Side-chain swaps in an antibody against 4-hydroxybenzoyl-CoA thioesterase

The target is 4-hydroxybenzoyl-CoA thioesterase: MTKTFTLKRQVEFNHCDMAGIVFYPRYFEMISSSIERFFADAMEFSWGEMRQTDGGMGTPMGSIDVRFRAPSRLGEWLEFTVFIKRLGTSSATFDLACASNDETRFTGSATVVYANTSTGKSAPWPNSLRSKMSTYLMSPTP

The starting antibody Fv, numbered sequentially along each chain, is: VH: QVQLQESGAEVMKPGASVKISCKATGYTFALYAMEWMKQRPGGGLEYIGEIDLRNGLTYYNEKFKGKATFTADTSSNTAYMQLSSLTSEDSAVYYCARVAKAGFYWGQGTTLTVSS VL: DIELTQSPATLSVTPGDSVSLSCRASQSLGRFLHWYQQKSHEPPRLLIKYASTLVSGIPSRFSGSGSGTDFTLSINSVETEDFGMYFCGQIHIGLPTFGGGTKLEIK

Modelled complex:
């Protein structure tokens, strides 16, 4: 059975424009935070720990695509759901969903690469990390 | 109450173009995306794409690139879909839609018949 | 794109029968699958959200089950008002996609 990573986040004043509505740069910050929490909490291998690995590893973003469907307003609770759509040797593509009270606010996808951030060279996911990531991979349940 | 009122049924000849309208009431039009769907008789729904009414940006399913074009007039709360170079494969019911809880608010549908 | 395959295409029953409709996804959806009813010349109506949660105002004879790739809509004791088309759909992962439908018709 595929595991699901979900987190909740409240819309605060600093997320909003003057009309009290979340504007797009703040969503990208929330997406980045959601991926960060996935590695820290679900994988137990944070970006901080990656930086201390093999001369400074990280997960730079290769691409991101987002489709906004409805506004989010100050004070609302947003539920972010993260799936792994695809898991490669040195990359992963996440599917991202954001909703509030079951109303979709956006859907999207993001691809990250496991890489040395000083050299820019990619590397295979560590075996233990890849094993944990595979439990979140969107695949048929056995 | 969210309402989406589409334009009436159309009968068109192959090679023509048609523009379907969707007038929105009961919510702030400019804050939501408008979605468009196609349904052939007896078949399932196909997602055509969307227009984000906050900024006018469009997204099209690859199947419909070059076929469908979305526009909108925020002063009249009306979204439009133009279908070009019509063929019999374009005969279907077309819906405009807005996200709702776990689903959509739907227009009543616009039946397009393309016949020679 | 996530492909949803429904079976059977047509289900002929007598009022009072109990039925099950199947939906299979090409990739795991978790519980992110919804069921819709569509009457002739009407837009779809949401019945079941998130695989198993009955929408307010929908009769309790409708139920949903499954997760991952295999989902089932069940109707216990079909009533005459239940005849029509039934679709599964997902709107959360990539672009929205829908199954081809199951027609529930009177025998």
């Amino acid at each position: 059975m595929t595991k699901t990573f979900t987190l909740k986040r409240q819309v605060e004043f600093n997320h909003c424009d003057m009309a009290g509505i979340v504007f797009y740069p703040r969503y990208f910050e929330m997406i980045s935070s959601s991926i960060e929490r996935f590695f820290a909490d679900a994988m137990e291998f944070s970006w901080g720990e990656m930086r201390q690995t093999d001369g400074g590893m990280g997960t730079p973003m290769g691409s991101i695509d987002v489709r906004f469907r409805a506004p989010s307003r100050l004070g609302e609770w947003l539920e972010f759901t993260v799936f792994i759509k695809r898991l490669g040797t040195s990359s992963a593509t996440f599917d991202l969903a954001c909703a509030s009270n079951d109303e979709t606010r956006f859907t999207g996808s993001a691809t990250v690469v496991y890489a040395n951030t000083s050299t820019g060279k990619s590397a295979p996911w560590p075996n233990s990390l890849r094993s944990k990531m595979s439990t979140y991979l969107m695949s048929p349940t056995p | 109450q969210v309402q989406l009122q589409e334009s009436g049924a159309e009968v068109m000849k192959p090679g023509a173009s048609v523009k379907i309208s969707c007038k929105a009431t009961g919510y702030t039009f400019a804050l939501y995306a408008m979605e468009w769907m196609k349904q052939r008789p007896g078949g399932g729904l196909e997602y055509i794409g969307e227009i984000d009414l906050r900024n006018g940006l469009t997204y099209y399913n690859e199947k419909f690139k070059g076929k469908a074009t979305f526009t909108a007039d925020t002063s009249s709360n009306t979204a439009y879909m133009q279908l070009s170079s019509l063929t019999s494969e374009d005969s279907a019911v077309y819906y405009c839609a807005r996200v709702a809880k776990a689903g959509f608010y739907w227009g009543q549908g616009t039946t397009l018949t393309v016949s020679s | 794109d996530i492909e949803l395959t429904q079976s059977p295409a047509t289900l002929s029953v007598t009022p009072g029968d109990s039925v099950s409709l199947s939906c299979r996804a090409s990739q795991s959806l978790g519980r992110f699958l919804h069921w819709y009813q569509q009457k002739s010349h009407e837009p779809p109506r949401l019945l079941i959200k998130y695989a198993s949660t009955l929408v307010s105002g929908i009769p309790s004879r409708f139920s949903g089950s499954g997760s991952g790739t295999d989902f089932t809509l069940s109707i216990n004791s079909v009533e005459t008002e239940d005849f029509g088309m039934y679709f599964c759909g997902q709107i959360h992962i990539g672009l929205p996609t829908f199954g081809g439908g199951t027609k529930l018709e009177i025998k």

The structures and binding effects described here are computed predictions, not measurements.

The first variant carries heavy-chain Arg98Tyr, and predicted binding is much weaker. Arg98, in CDR-H3, forms a salt bridge with target Glu103, whereas the tyrosine variant has no reliable modelled pose. Tyrosine lacks both the positive charge and the flexibility of arginine, so loss of the ion pair is the likely cause. The starting design remains the running best.

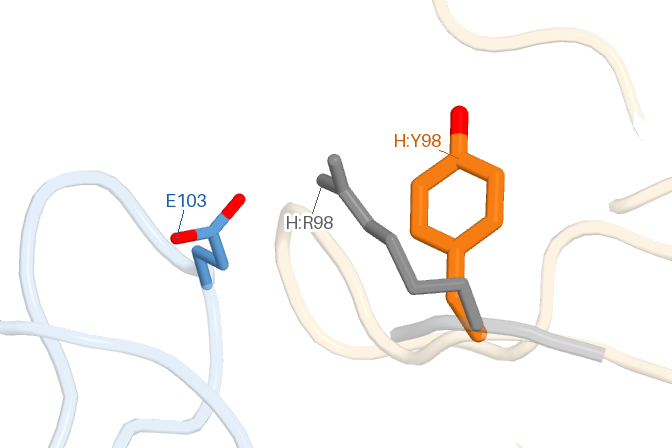
Heavy-chain Arg98Tyr is laid onto the earlier pose near Glu103, with the old side chain gray, the new one orange and target residues blue. Each close-up shows one of several predicted models, with close polar atoms joined by dashes; some don't hold up in repeat predictions, and the text doesn't count them.

With light-chain Ile93Glu, predicted binding falls sharply. Ile93, in CDR-L3, rests against target Asp95 and Met138, but with glutamate the complex cannot be modelled with confidence. The swap replaces a hydrophobic surface with a negative charge beside an aspartate, which probably both spoils the packing and introduces repulsion. Isoleucine stays.

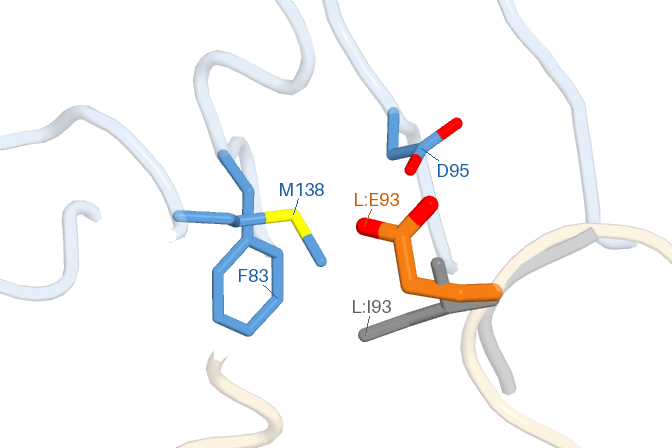
Light-chain Ile93Glu is overlaid on the earlier pose beside target Phe83, Asp95 and Met138.

Light-chain Leu29Ile leaves predicted binding essentially unchanged. Either side chain at this CDR-L1 position only grazes target Phe83. Moving a branch point within a hydrophobic residue seems to matter little when the contact is so light, and the swap is not kept.

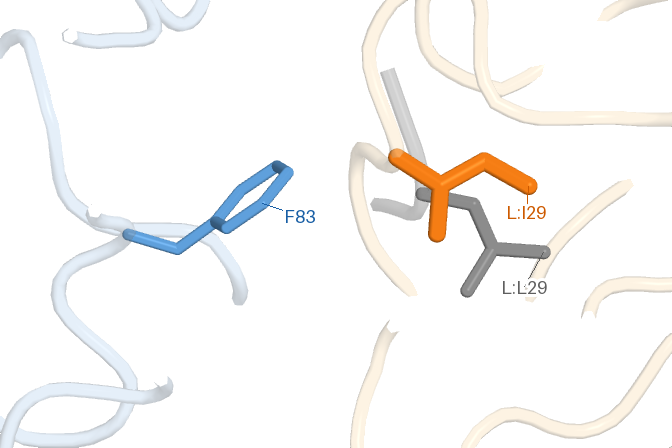
Light-chain Leu29Ile is shown with target Phe83.

The next swap is light-chain His92Glu, and predicted binding is much stronger. Histidine and glutamate at this CDR-L3 position both just brush target Leu96, Ala97, Thr104 and Thr107, so the residue's own contacts do not explain the gain. The differences appear elsewhere: heavy-chain Val99 now packs against target Thr104, and light-chain Phe32 against target Ala97. Glutamate may let the surrounding loops settle more closely on the target. This variant becomes the running best.

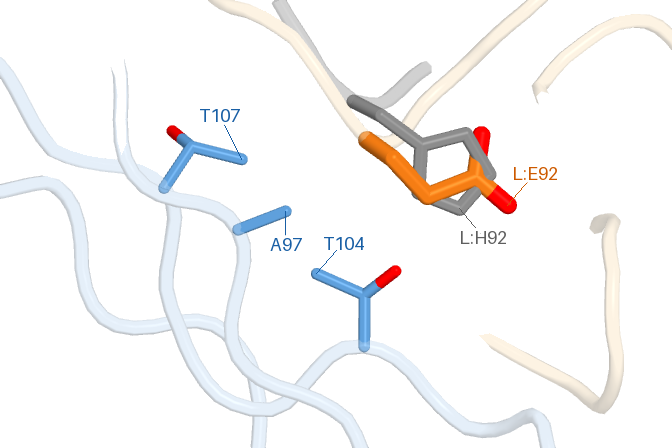
Light-chain His92Glu is shown with target Ala97, Thr104 and Thr107.

Heavy-chain Asp52Tyr makes no appreciable difference to predicted binding. In CDR-H2, the aspartate scarcely reaches target Phe68, while the larger tyrosine packs against it. Nearby, heavy-chain Arg54 gains a salt bridge to target Asp17 and a hydrogen bond to the backbone of target Val22. Added contacts need not bring a net benefit, perhaps because burying polar groups and fixing flexible side chains carry costs of their own. Asp52 is retained.

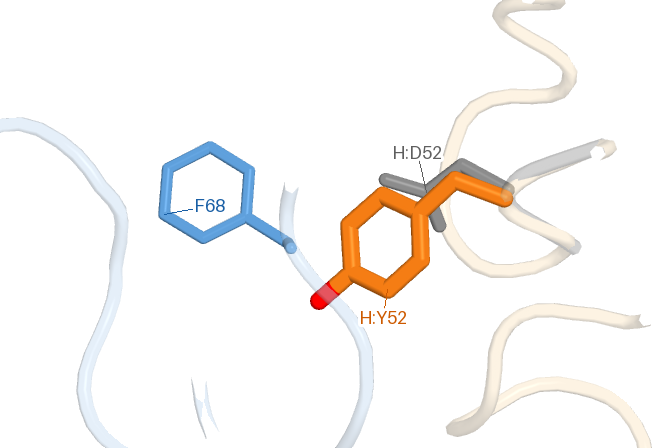
Heavy-chain Asp52Tyr is shown with target Phe68.

For heavy-chain Arg54Lys, predicted binding is about the same as in the running best. The arginine, also in CDR-H2, skims target Ile21 and Val22, and the lysine instead skims target Phe68. The charge is conserved and neither residue engages the target firmly, which may explain the indifference. The swap is set aside.

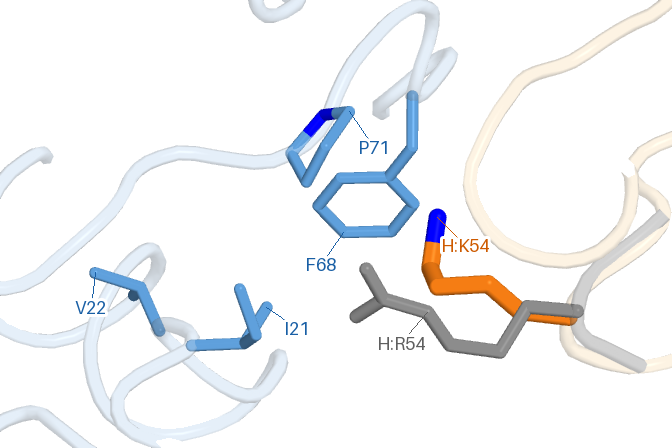
Heavy-chain Arg54Lys is shown with target Ile21, Val22, Phe68 and Pro71.

Light-chain Phe32Leu weakens predicted binding. The CDR-L1 phenylalanine spreads across target Thr81, Phe83 and Ala97, but leucine keeps only the contact with Phe83. Heavy-chain Val99 also loses its hold on target Thr104. Hydrophobic character alone appears insufficient here, since a broad ring can cover more of these target strands than a smaller, branched side chain. Phe32 stays.

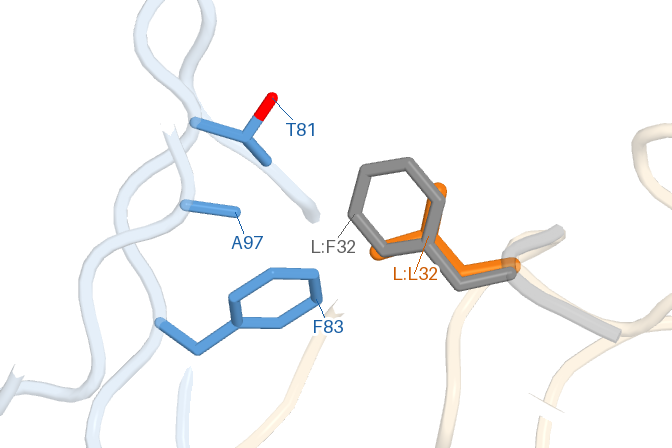
Light-chain Phe32Leu is shown with target Thr81, Phe83 and Ala97.

When the swap is heavy-chain Glu50Ser, predicted binding is stronger. Glu50, in CDR-H2, forms a salt bridge with target Arg69, while serine makes no persistent contact with the target. Packing is also lost between heavy-chain Val99 and target Thr104, light-chain Phe32 and target Ala97, and light-chain Pro96 and target Arg69. In exchange, the backbone of light-chain Ile91 gains a hydrogen bond to Arg69.

Because heavy-chain Glu35 already pairs with this arginine, a further acid may be unnecessary, and the small serine may give Arg69 room to adopt a better position. The variant, which retains light-chain Glu92, becomes the running best.

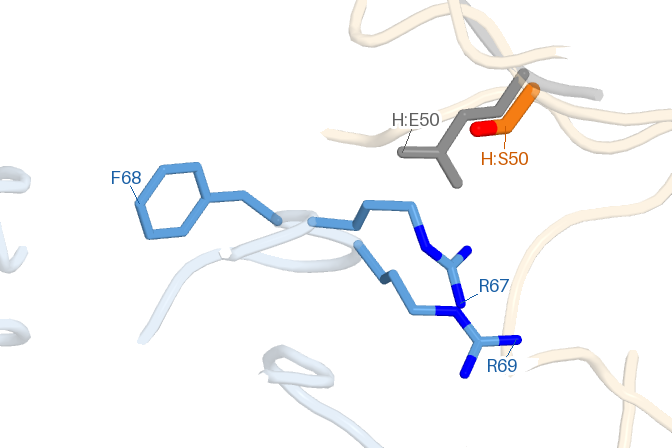
Heavy-chain Glu50Ser is shown with target Arg67, Phe68 and Arg69.

Heavy-chain Tyr32Phe gives far weaker predicted binding. Both rings at this CDR-H1 position lie against target Ala70 and Pro71, and the variant even gains a salt bridge between light-chain Arg31 and target Glu79. The contacts therefore do not account for the drop. Since the two side chains differ only by a hydroxyl, that group presumably matters, perhaps in holding the loop in shape. Tyrosine is kept.

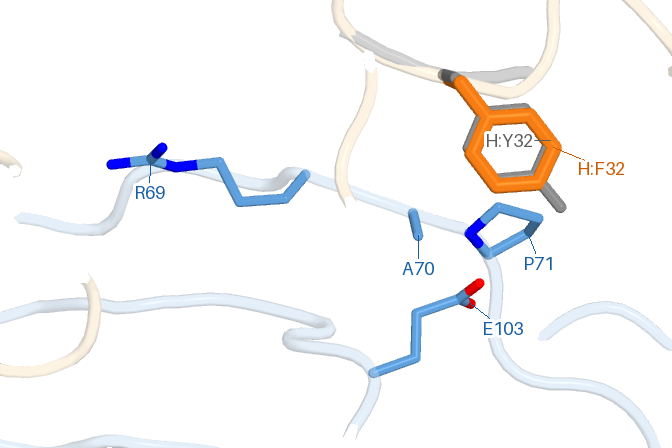
Heavy-chain Tyr32Phe is shown with target Arg69, Ala70, Pro71 and Glu103.

At the neighboring position, heavy-chain Ala33Tyr greatly weakens predicted binding. Ala33 packs against target Arg69, and their backbones are hydrogen-bonded, whereas the tyrosine variant finds no dependable pose. Backbone pairing requires a close approach, and a bulky ring probably cannot fit where the methyl group sits. The running best is unchanged.

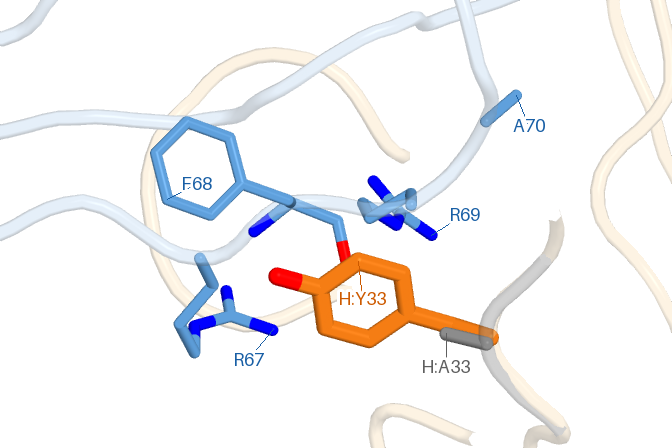
Heavy-chain Ala33Tyr is laid onto the earlier pose beside target Arg67, Phe68, Arg69 and Ala70.

Predicted binding is weaker with heavy-chain Glu35Asp. Either acid at this CDR-H1 position forms a salt bridge with target Arg69, but with aspartate the hydrogen bond from the light-chain Ile91 backbone to Arg69 disappears. Aspartate is shorter by a methylene group and may draw the arginine away from its other partner. Glu35 remains.

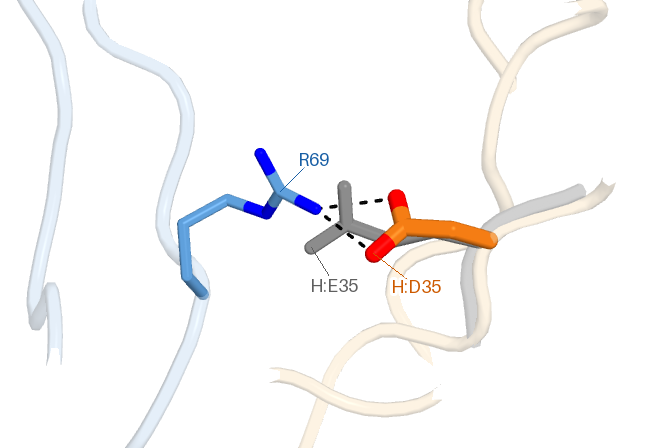
Heavy-chain Glu35Asp is shown with target Arg69.

Heavy-chain Tyr59Arg brings a large loss in predicted binding. Tyr59, in CDR-H2, packs against target Arg67, and its replacement leaves the binding mode uncertain. An aromatic ring is a good neighbor for an arginine side chain, while another arginine brings like charges together. Lost packing and repulsion could both contribute, and the swap is dropped.

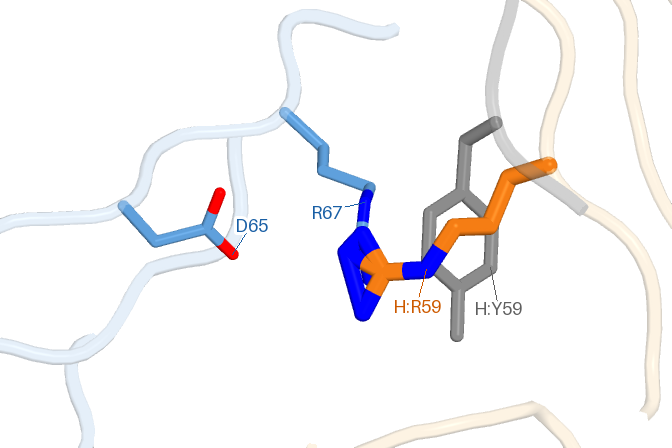
Heavy-chain Tyr59Arg is shown with target Asp65 and Arg67.

With heavy-chain Tyr32Arg, predicted binding is much weaker. The tyrosine ring covers target Ala70 and Pro71, but no trustworthy pose emerges for arginine. A flexible, charged side chain is probably a poor match for this small nonpolar patch. Taken with the phenylalanine result, this suggests that the position needs the complete tyrosine, ring and hydroxyl together, and it stays.

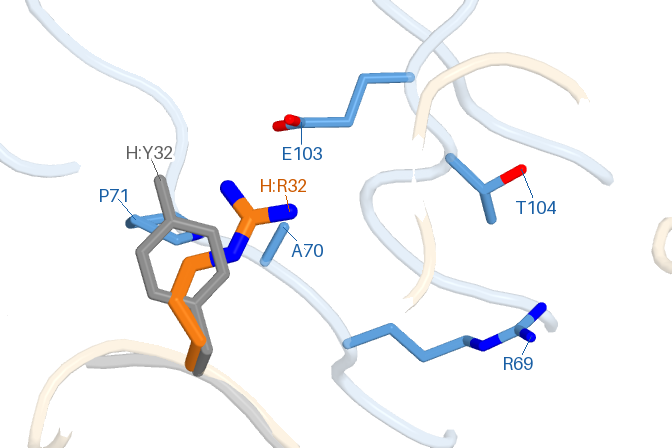
Heavy-chain Tyr32Arg is overlaid on the earlier pose near target Arg69, Ala70, Pro71, Glu103 and Thr104.

The next variant introduces light-chain Gly94Gln, and predicted binding is stronger. Glycine at this CDR-L3 position offers only a backbone hydrogen bond to target Arg67. Glutamine preserves that bond, packs against target Lys85 and Asp95, and hydrogen-bonds to Asp95. Its long, neutral side chain seems well suited to a patch bearing both charges.

Elsewhere, light-chain Phe32 regains target Ala97 and the backbone of light-chain Glu92 bonds to target Thr107, although light-chain Ile93 loses contact with target Met138. Gln94 joins light-chain Glu92 and heavy-chain Ser50 in the new running best.

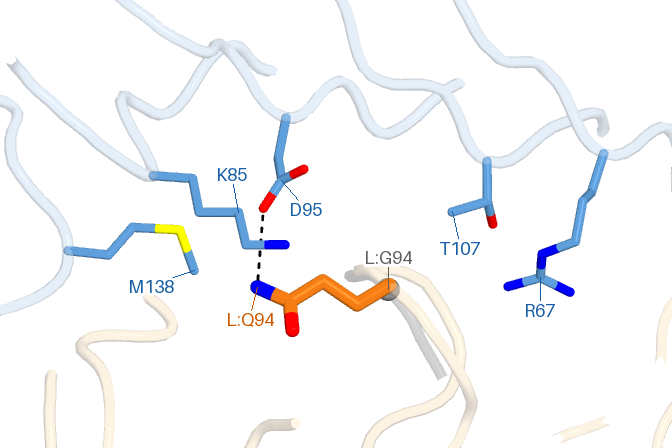
Light-chain Gly94Gln is shown with target Arg67, Lys85, Asp95, Thr107 and Met138.

Heavy-chain Tyr32Arg is now tested in this background, and predicted binding drops steeply. Once more, the packing of tyrosine on target Ala70 and Pro71 gives way to a complex that cannot be placed reliably. The added light-chain contacts apparently cannot make up for the loss, so Tyr32 is retained.

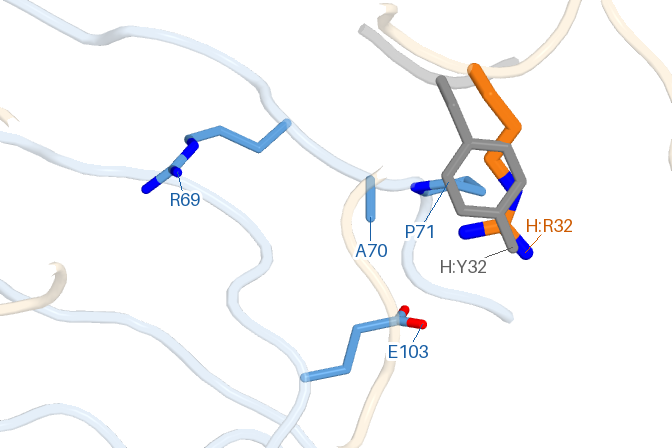
Heavy-chain Tyr32Arg is laid onto the earlier pose near target Arg69, Ala70, Pro71 and Glu103.

Light-chain Ser28Val has little effect on predicted binding. Serine and valine at this CDR-L1 position both lie against target Thr2 and Met138, and both make a backbone-to-backbone hydrogen bond with Met138. That bond does not involve the side chain, which may be why either small residue serves. Serine is kept.

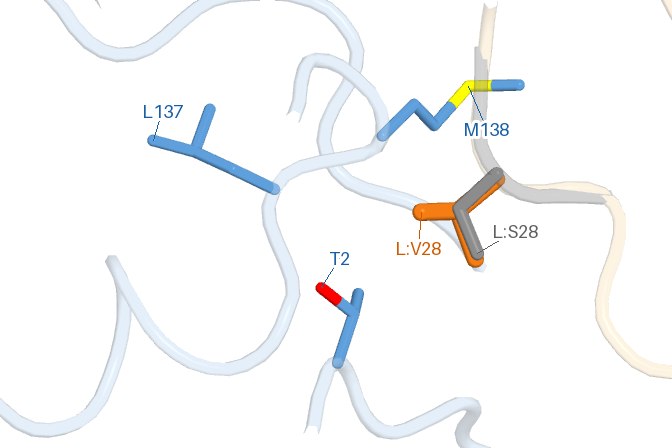
Light-chain Ser28Val is shown with target Thr2, Leu137 and Met138.

Applied to the current running best, heavy-chain Glu35Asp results in weaker predicted binding. The salt bridge to target Arg69 survives, and light-chain Tyr50 gains a hydrogen bond to target Asp102. However, the backbones of light-chain Ile91, Glu92 and Gln94 lose their hydrogen bonds to target Arg69, Thr107 and Arg67, respectively. The length of the acid thus seems to influence how CDR-L3 sits on the target, and glutamate stays.

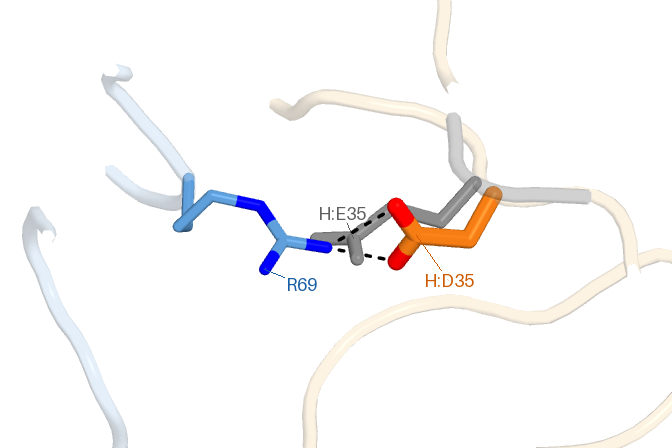
Heavy-chain Glu35Asp is shown beside target Arg69.

The best design overall combines heavy-chain Glu50Ser with light-chain His92Glu and Gly94Gln. Its modelled interface is confident, and its predicted binding is much stronger than that of the starting antibody.

Its sequence is: VH: QVQLQESGAEVMKPGASVKISCKATGYTFALYAMEWMKQRPGGGLEYIGSIDLRNGLTYYNEKFKGKATFTADTSSNTAYMQLSSLTSEDSAVYYCARVAKAGFYWGQGTTLTVSS VL: DIELTQSPATLSVTPGDSVSLSCRASQSLGRFLHWYQQKSHEPPRLLIKYASTLVSGIPSRFSGSGSGTDFTLSINSVETEDFGMYFCGQIEIQLPTFGGGTKLEIK

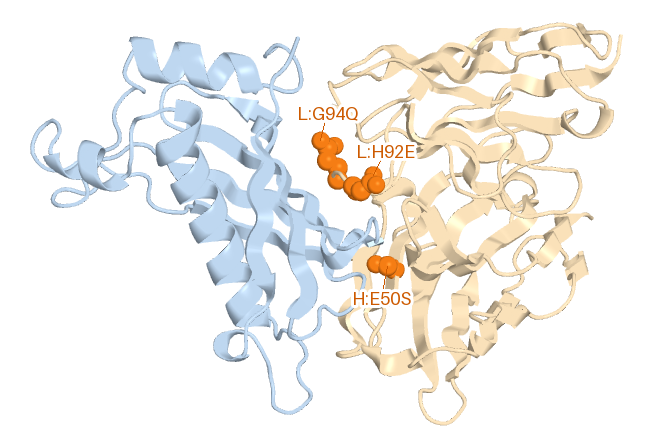
The final complex shows the target in pale blue and the antibody in pale orange, with side chains that differ from the start as orange spheres.

The predictions favor a binder that fits closely around the target stretch from Arg67 to Pro71. Target Arg69 is best served by the full length of glutamate at heavy-chain 35, a small alanine at heavy-chain 33 and serine rather than another acid at heavy-chain 50. On either side, tyrosines at heavy-chain 59 and 32 cover target Arg67 and the Ala70–Pro71 patch. The target's acidic Glu103 pairs with heavy-chain Arg98, and its Asp102 with light-chain Lys49, although that lysine is untested.

Across the target's strands, the predictions favor an aromatic ring at light-chain 32, glutamate at 92, hydrophobic isoleucine at 93 and a glutamine at 94 that reaches target Lys85 and Asp95. Light-chain 28 and 29 and heavy-chain 52 and 54 tolerate the swaps tried without clear benefit. The changes to avoid are like charges beside target Arg67 or Asp95, bulk at heavy-chain 33, loss of the positive charge at heavy-chain 98, and even modest trimming of heavy-chain Tyr32, heavy-chain Glu35 or light-chain Phe32.